A leucine on one of the target's helices lay at the heart of this site, within a strip of nonpolar surface bordered by aspartates and glutamates. The target was a putative kinase from Rhodobacterales, or possibly one domain of it, and the binder was a nanobody.

Target sequence: MSAPMHSEKLREGLQALRDGFLERVTARCLAIEGILAELDGSDEGHVAEADREAIQQHAHKTAGVAATFGFSVLGEKALAVEQLMTRADGTLPWSVARPEIEALLDEMEDALDEFS

Starting nanobody: EVQLVESGGGLVQAGGSLRLFCAASGFLLSEYITAWLRQAPGKRREWVALILPSGNPFYADSVKDRFTISRDNAKNTVSLQMNSLKPEDTAIYFCARRARGEPSLWGQGTQVTVSS

Co-folded model of the target and the binder:
């Protein structure tokens, strides 16, 4: 086998892994949007435990591999959200949480746009 | 002012098709991410499909190959063609626009009911 054919198979494999990651980013972006939609535009109140846990898990999984696939800023924003949710003690206001979550969503959108 | 209005919902038998429409006023859909989400009774909203400003579409695994999102820039509408409908597709379907740095704009939703 020639070196060009070996390199092409490796490139194809890495592209498939990256595409799979971005499909998962799509799913997590809209899952988080679904949580924010229940607020109906209001930042009143605190982040409920179910929402905290869901957002933490979405952010954790995004952060875990984002930098490996060339999405370093996405990884940074995902880590920030994960850490915020991990440290929350039931008193975290949505007015504090939402700006960080929106920054993560912005980077998810940028990653999807870059893929295309 | 700025507004999204969904239409095209209704009652359909399993295996059937429906086409939903989302009309925007006050802004151009081609400048934003537009998404379809759905909410079944007692459940959170879940993403279904999104279309980027570039026109690239993304889908939830549960609707891949059955649903098609598209945008008509001349009419300033986004549509969702839903084929091979299943009872589990029964939900209120919402159109949403995501703008960087702002909460998402939502329509009021359109009911889709799939009977067996």
């Amino acid at each position: 086998m020639s070196a060009p054919m070996h390199s092409e198979k490796l490139r194809e494999g890495l592209q498939a892994l990256r595409d799979g990651f971005l499909e998962r980013v799509t799913a997590r972006c809209l899952a988080i949007e679904g949580i924010l939609a229940e607020l109906d535009g209001s930042d009143e109140g605190h982040v409920a435990e179910a929402d905290r846990e869901a957002i933490q898990q979405h952010a954790h999984k995004t952060a875990g591999v984002a930098a490996t696939f060339g999405f370093s800023v996405l990884g940074e924003k995902a880590l920030a959200v994960e850490q915020l949710m991990t440290r929350a003690d039931g008193t975290l206001p949505w007015s504090v949480a939402r700006p960080e979550i929106e920054a993560l969503l912005d980077e998810m959108e940028d990653a999807l746009d870059e893929f295309s | 002012e700025v507004q999204l209005v969904e239409s095209g919902g209704g009652l359909v038998q399993a295996g059937g098709s429906l086409r939903l429409f989302c009309a925007a006023s006050g802004f151009l859909l081609s400048e934003y991410i537009t998404a379809w989400l759905r909410q079944a009774p007692g459940k959170r909203r879940e993403w279904v499909a999104l279309i980027l400003p570039s026109g690239n579409p993304f889908y939830a695994d549960s609707v891949k190959d059955r649903f098609t999102i598209s945008r008509d820039n001349a009419k300033n509408t986004v549509s969702l063609q839903m084929n091979s409908l299943k009872p589990e597709d029964t939900a209120i379907y919402f159109c949403a626009r995501r703008a960087r740095g702002e909460p998402s704009l939502w329509g009021q939703g359109t009911q889709v009911t799939v009977s067996s």

The structures and binding effects described here, however plausible, are predictions and were never measured. Numbering is sequential along each chain, with no antibody scheme applied.

That leucine, the target's Leu30, was covered by the binder's Ala35, Trp47 and Leu50, while two CDR3 arginines reached into the acidic border. Each candidate was compared with the parent sequence, the best design at that point. Changed residues always belong to the binder, and the partners they touch to the target.

The first candidate had phenylalanine in place of both Leu50 and Leu52, aspartate in place of Ser54 and glycine in place of Arg98. In CDR2, Leu50 had rested on Thr26 and Leu30, Leu52 had grazed Leu112, and both Leu52 and Ser54 had brushed Ser116. In CDR3, Arg98 had lain against Leu105 and formed salt bridges with Glu33, Glu102, Asp106 and Glu109. The changes seemed to diminish predicted affinity greatly. No reliable binding mode emerged, and losing the arginine's charge network was one plausible cause.

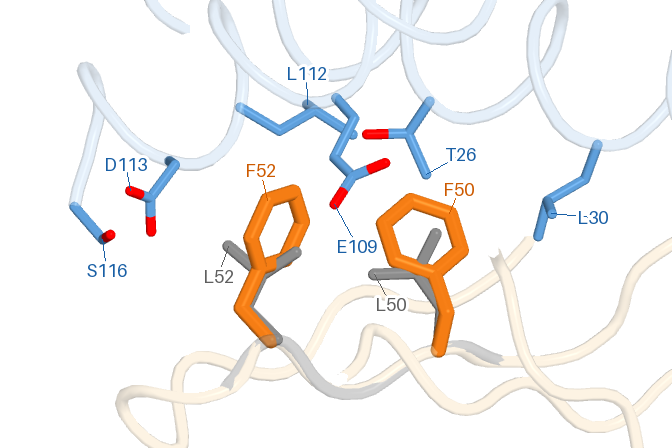
Phenylalanines in place of Leu50 and Leu52, overlaid on the parent's pose near Thr26, Leu30 and Leu112, with old side chains gray, new ones orange and target residues blue. In every panel, a dashed line is a polar contact in that particular model; the text counts only contacts that most of the models share.

The next had histidine in place of Ile33, arginine in place of Ser54, proline in place of Arg98 and arginine in place of Gly101. Ile33, in CDR1, had only skimmed Glu109, as Gly101 had Asp106. The changes seemed to hurt modelled binding, and the nanobody's placement was uncertain. Proline cannot form salt bridges, and arginines added elsewhere apparently did not compensate.

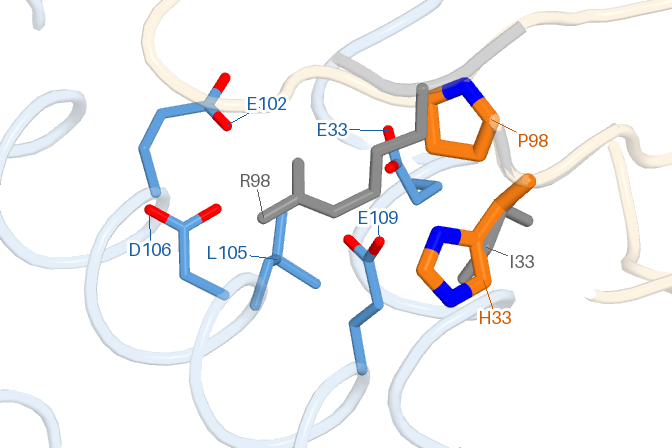
Proline in place of Arg98 and histidine in place of Ile33, overlaid on the parent's pose near Glu33, Glu102, Asp106 and Glu109.

Threonine in place of Leu50 came with alanine in place of Arg100, which had bonded to the backbone of Asp106 and paired with Asp110. Relative to the parent sequence, these made the predicted interaction much weaker. With no trustworthy pose to inspect, either thinner cover over Leu30 or the lost reach into the acidic border could have been responsible.

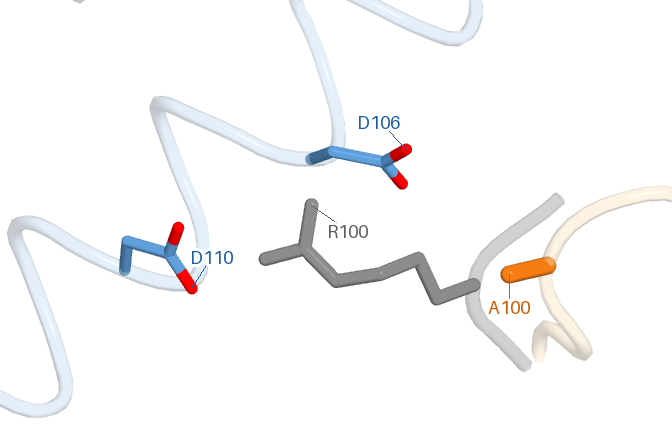
Alanine in place of Arg100, overlaid on the parent's pose beside Asp106 and Asp110.

The same positions then received asparagine in place of Leu50 and tyrosine in place of Arg100. Under these changes, computed binding was far worse, again without a dependable pose. A polar amide probably suited the surface of Leu30 poorly, though the tyrosine's share could not be separated.

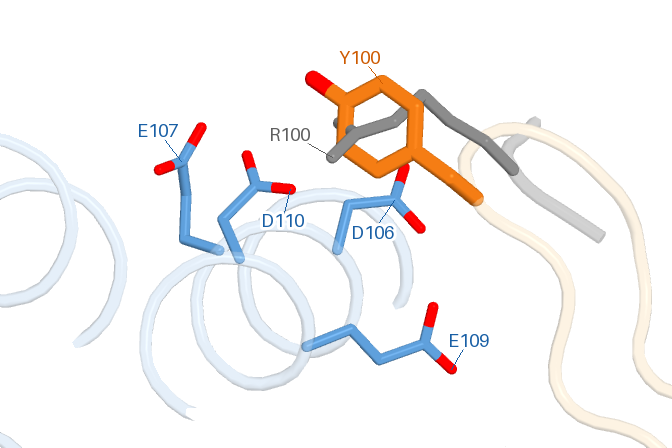
Tyrosine in place of Arg100, with the target's Asp106, Glu107, Glu109 and Asp110.

Another candidate altered only lightly engaged residues, with histidine in place of Ile33, glutamate in place of Leu52, tyrosine in place of Ser54 and asparagine in place of Gly101. This variant showed poorer predicted binding and could not be placed with confidence. Glutamate may have been unwelcome beside nonpolar Leu112 on an already acidic target.

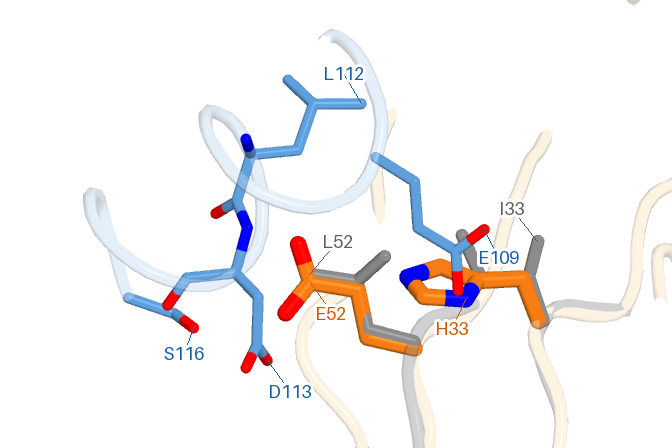
Histidine in place of Ile33 and glutamate in place of Leu52, overlaid on the parent's pose near Glu109, Leu112 and Asp113.

Tryptophan in place of Ile33 was tried alone, where the isoleucine had scarcely reached Glu109. It seemed to enhance predicted affinity greatly. The indole lay against Cys29, Glu109 and Leu112 and hydrogen-bonded to Asp113, while the backbone of the binder's Gly101 gained a bond to Asp106. The broad ring probably filled space between the target's helices that isoleucine had left empty. This candidate became the parent sequence.

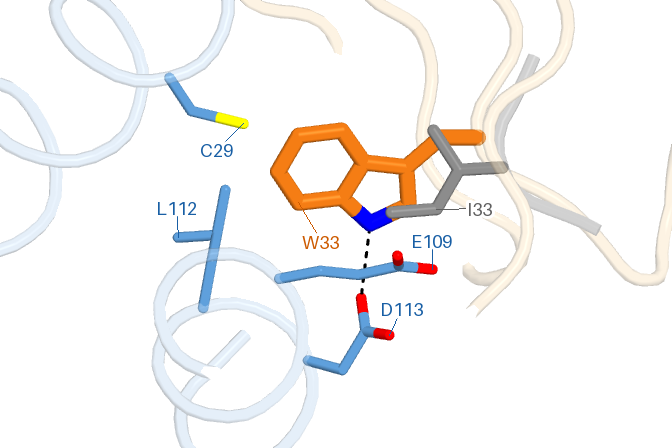
Tryptophan in place of Ile33, with the target's Cys29, Glu109, Leu112 and Asp113.

Serine in place of Arg100 removed a side chain that now lay along Asp106 and Asp110 and formed salt bridges with Glu107 and Asp110. The change seemed to hurt predicted binding. Serine offered only a backbone hydrogen bond to Glu109, and was probably too short to engage the surrounding carboxylates.

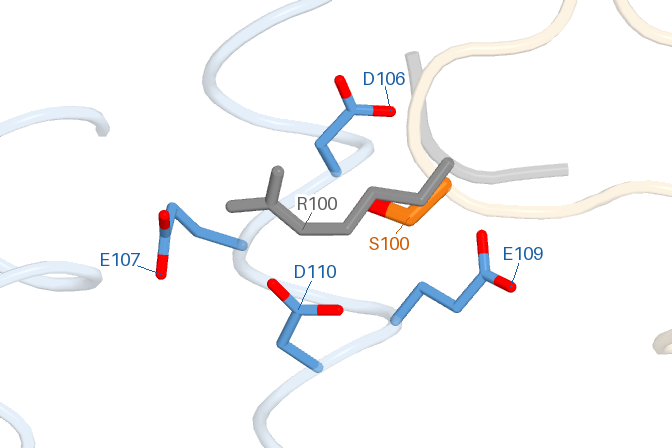
Serine in place of Arg100, with the target's Asp106, Glu107, Glu109 and Asp110.

Phenylalanine in place of Leu52, which now leaned on Leu112, was paired with alanine in place of Ser104, a CDR3 residue hydrogen-bonded to the target's Glu33. Relative to the parent sequence, the pair made the modelled interaction weaker. The ring reached Leu22, Leu112 and Ser116, but alanine hardly met Glu33. Since position 52 had gained contacts, the missing hydroxyl was the likelier cause.

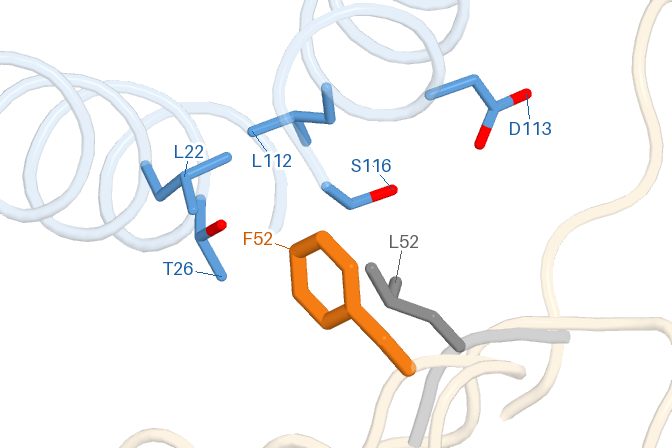
Phenylalanine in place of Leu52, with the target's Leu22, Leu112 and Ser116.

The following candidate carried isoleucine in place of Leu50, tyrosine in place of Leu52, alanine in place of Ser54 and tyrosine in place of Gly101. The leucines had covered Thr26, Leu30 and Leu112, Ser54 had no lasting partner, and Gly101 had its backbone bond to Asp106. Under these changes, predicted binding was much worse. Ile50 kept the leucine's contacts and Tyr52 bonded to Thr26, while Tyr101 touched Asp106 without the backbone bond. The tyrosines' bulk may have disturbed the fit, but the contacts did not explain so large a loss.

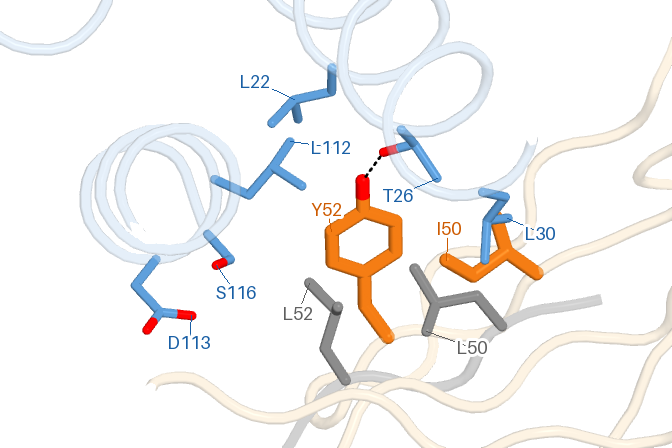
Tyrosine in place of Leu52 and isoleucine in place of Leu50, with the target's Thr26, Leu30 and Leu112.

Histidine in place of Tyr32, a CDR1 residue without a steady partner, came with lysine in place of Asn56, which had brushed Ser116 from CDR2. The variant showed better predicted binding. His32 also lacked a partner, whereas Lys56 formed a salt bridge with Asp19, making it the likelier contributor. The binder's Trp33 now met Leu30 and Glu33 and left Leu112 and Asp113, so its hydrogen bond appeared dispensable. Both changes entered the parent sequence.

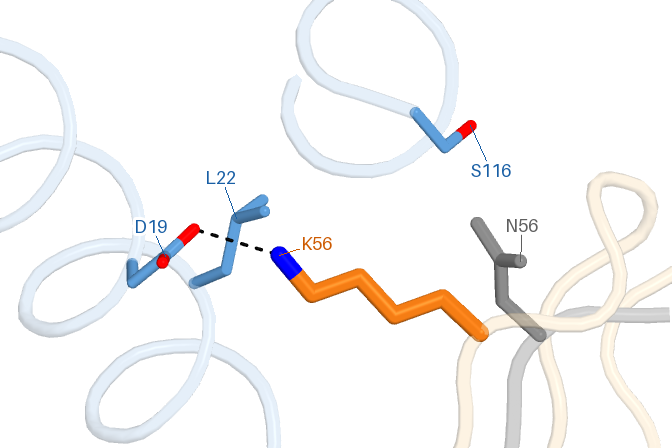
Lysine in place of Asn56, with the target's Asp19, Leu22 and Ser116.

Asparagine in place of Pro53 altered a CDR2 residue that had just reached Asp113. It seemed to leave predicted affinity intact. Asparagine only grazed Asp113 and Ser116, apparently exchanging one marginal contact for another, and it was not kept.

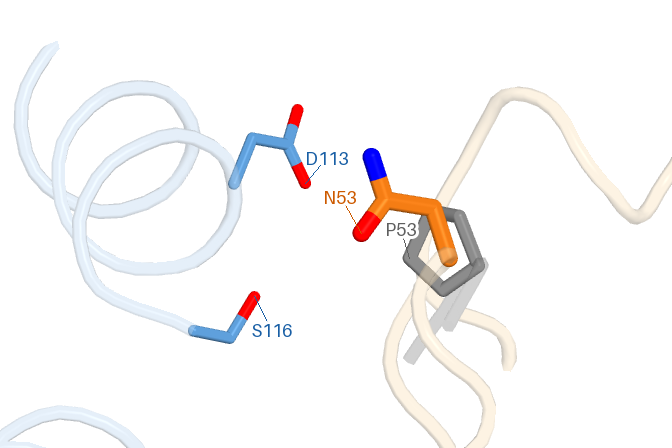
Asparagine in place of Pro53, with the target's Asp113 and Ser116.

Next came lysine in place of Pro53 and lysine in place of Ser104, facing Asp113 and the serine's bonding partner Glu33, respectively. The changes seemed to hurt computed binding badly. Each lysine formed a salt bridge with its partner, but the binder's Trp33 and Trp106 both lost contact with Glu33. A long side chain at 104 may have crowded that part of the interface, at a cost the charge pairs could not repay.

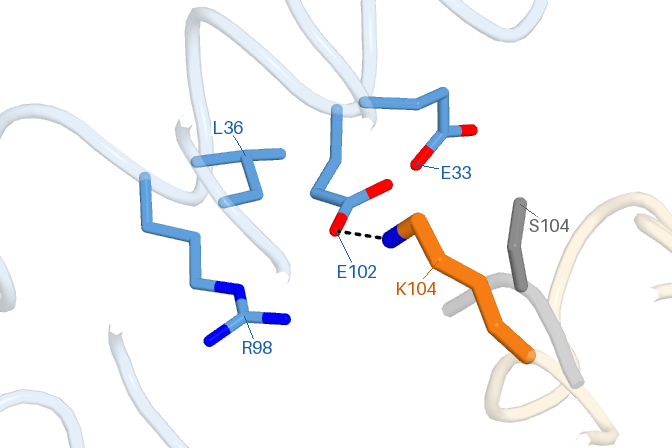
Lysine in place of Ser104, with the target's Glu33, Leu36, Arg98 and Glu102.

A further candidate had glycine in place of Leu50, tryptophan in place of Phe58, valine in place of Arg98 and arginine in place of Pro103. Leu50 had covered Thr26 and Leu30, CDR2's Phe58 had spanned Leu22, Glu23 and Thr26, Arg98 had bridged Glu33, Glu102 and Asp106, and CDR3's Pro103 had grazed Glu102 and the target's own Arg98. Relative to the parent sequence, these made the predicted interaction far weaker. The nanobody shifted: Gly50 had no steady contact, Trp58 kept only Glu23, Val98 landed on Thr26 and Leu30, and Arg103 paired with Asp106 and Glu109. Removing a nonpolar and a charged anchor together probably unseated it.

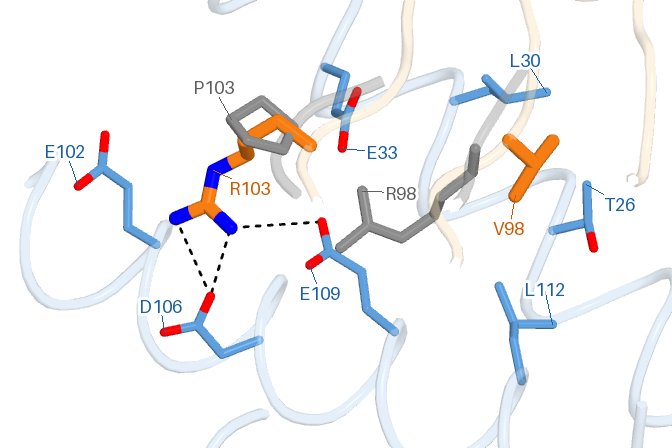
Valine in place of Arg98 and arginine in place of Pro103, with the old binder overlaid on the new pose near Thr26, Leu30, Asp106 and Glu109.

Isoleucine in place of Leu50, lysine in place of Pro53, leucine in place of Phe58 and threonine in place of Ser104 were then combined. The old residues had met Thr26 and Leu30, the edge of Asp113, the Leu22 to Thr26 stretch, and Glu33, respectively. Under these changes, predicted binding was better. Ile50 kept both partners, Lys53 lay against Asp113, Leu58 held Leu22 and Thr26, and Thr104 added close contact with Glu33 while preserving the hydrogen bond. The binder's Leu52 also gained Leu22, and Ser54 bonded to Ser116. The fit seemed snugger, though no single change could be credited. All four passed into the parent sequence.

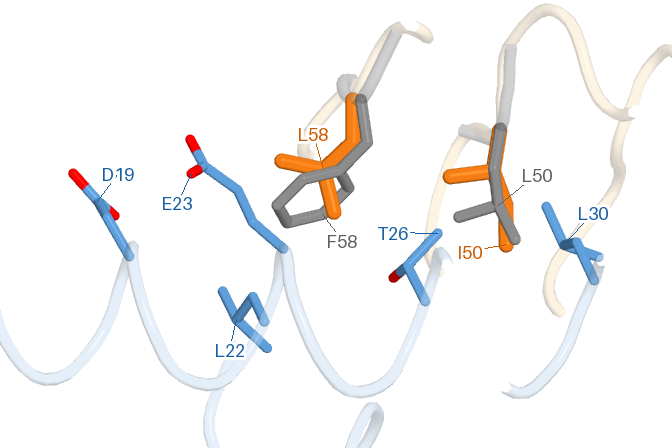
Leucine in place of Phe58 and isoleucine in place of Leu50, with the target's Leu22, Thr26 and Leu30.

Phenylalanine in place of Leu58 restored the original residue where leucine had touched Leu22 and Thr26. The variant showed essentially unchanged predicted binding. The ring met Leu22 and Glu23, suggesting that either nonpolar residue served and that the preceding gain arose elsewhere. Leucine stayed.

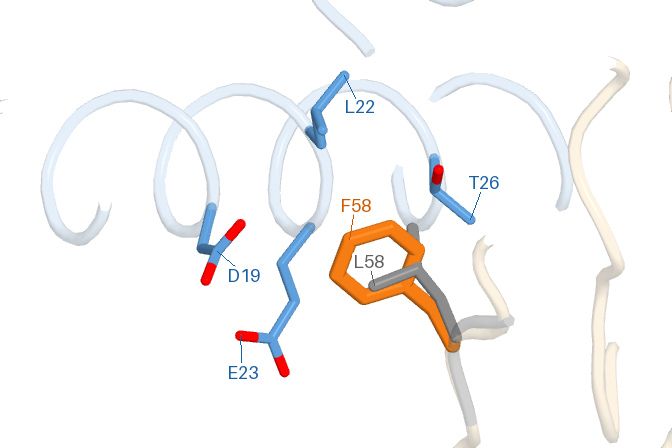
Phenylalanine in place of Leu58, with the target's Leu22, Glu23 and Thr26.

Another set comprised glutamate in place of Ser54, tryptophan in place of Lys56, tyrosine in place of Leu58 and isoleucine in place of Pro103. Ser54 had bonded to Ser116, Lys56 had paired with Asp19, both Lys56 and Leu58 had touched Leu22, and Pro103 had skimmed Glu102. The set seemed to diminish predicted affinity. Glu54 and Trp56 merely rested on Ser116, Tyr58 moved to Glu23 and Phe115, and Ile103 stayed marginal. Losing the salt bridge, the hydrogen bond and the cover over Leu22 plausibly accounted for it.

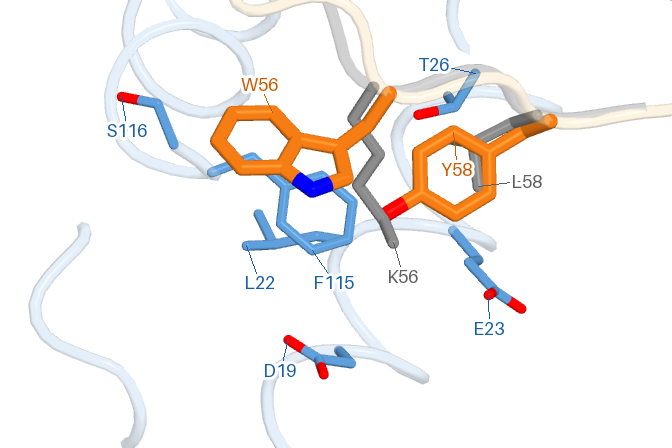
Tyrosine in place of Leu58 and tryptophan in place of Lys56, with the target's Asp19, Leu22, Glu23, Phe115 and Ser116.

Glutamine in place of Arg100 came with serine in place of Gly101. Both old residues had bonded to Asp106, and the arginine had also paired with Glu107 and Asp110. The changes seemed to do nothing appreciable to modelled binding and were not kept. The bonds to Asp106 survived, and glutamine hydrogen-bonded to Glu109 and Asp110. Reach and hydrogen bonding therefore appeared to matter more at position 100 than charge itself.

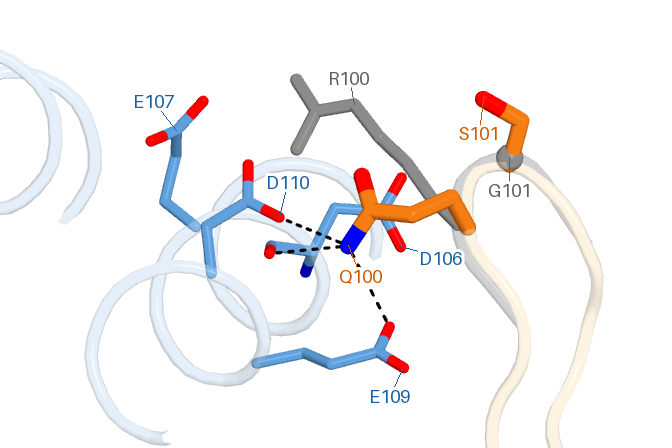
Glutamine in place of Arg100 and serine in place of Gly101, with the target's Asp106, Glu107, Glu109 and Asp110.

Phenylalanine in place of Leu52, whose partners were now Leu22 and Leu112, was tested alone. Relative to the parent sequence, it made the predicted interaction neither stronger nor weaker. The ring kept both partners and added Ser116, which the binder's Ser54 lost in an apparently even trade. Leucine stayed, and the result cast further suspicion on alanine at 104 in the earlier pairing, although the parent had since changed.

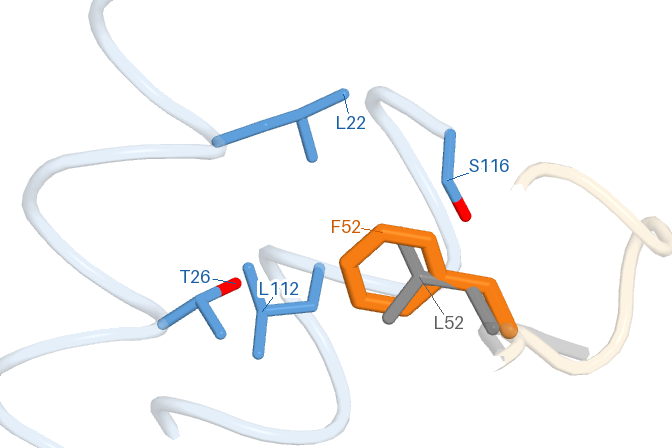
Phenylalanine in place of Leu52, with the target's Leu22, Thr26, Leu112 and Ser116.

Asparagine in place of Leu52 was combined with lysine in place of Arg100, altering the contact with Leu22 and Leu112 and the network around Asp106. Under these changes, computed binding was far worse. Asn52 bonded to the backbone of Leu112 and Phe115 but left Leu22, while the binder's Ser54 lost Ser116 and Lys56 lost its bridge to Asp19. Lys100 kept both salt bridges but neither backbone hydrogen bond. A polar residue may have pulled CDR2 out of place, though the lysine could have shared the blame.

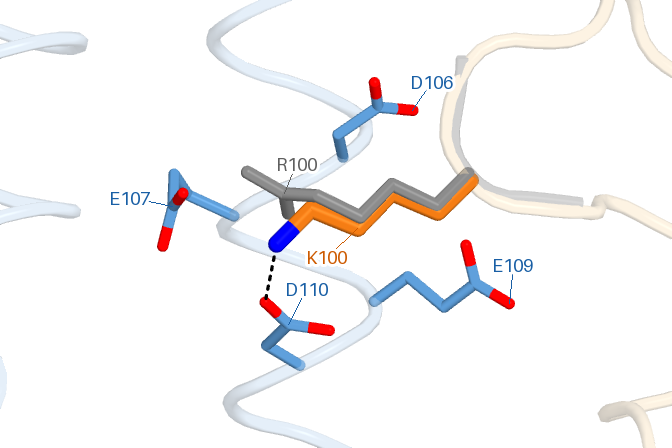
Lysine in place of Arg100, with the target's Asp106, Glu107, Glu109 and Asp110.

The best design overall carried His32, Trp33, Ile50, Lys53, Lys56, Leu58 and Thr104. It was predicted to bind far better than the start, with a confidently modelled interface.

Final nanobody: EVQLVESGGGLVQAGGSLRLFCAASGFLLSEHWTAWLRQAPGKRREWVAIILKSGKPLYADSVKDRFTISRDNAKNTVSLQMNSLKPEDTAIYFCARRARGEPTLWGQGTQVTVSS

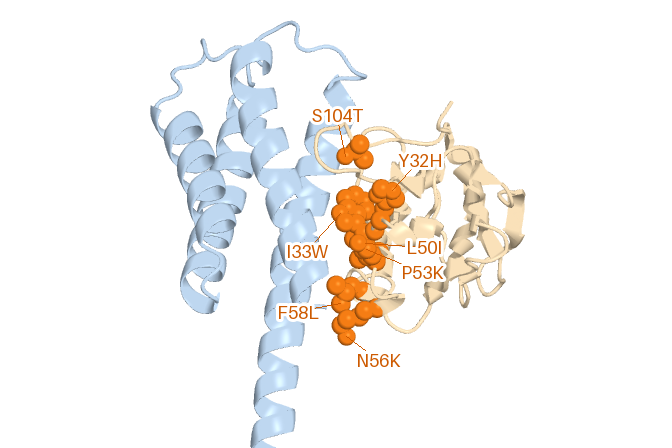
The whole final complex, with the target pale blue, the binder pale orange and side chains that differ from the start as orange spheres.

The predictions favored a binder that covered the target's nonpolar strip and met its acidic border with well-placed hydrogen-bond donors. Tryptophan at binder position 33, finally against Leu30 and Glu109, gave the only gain traceable to a single change. The strip was best served by leucine or isoleucine at 50, over Thr26 and Leu30, and by leucine or phenylalanine at 52 and 58, around Leu22 and Leu112. The framework's Trp47 and Trp106 and the Arg44 salt bridge with the target's Asp51 supported these contacts, though they were never varied.

Along the border, the predictions favored arginine at 98 among Glu33, Glu102 and Asp106, a long donor such as arginine or glutamine at 100, and glycine or serine at 101. They also favored a small hydroxyl residue at 104 for Glu33 and lysine at 56 for Asp19. Mostly on the evidence of combined changes, they argued against losing Arg98, shortening position 100, small or polar residues at 50, polar ones at 52, acidic ones at 54, and bulk at 101 or 104. Extra positive charge was no general remedy, since new salt bridges also appeared in designs expected to bind much worse.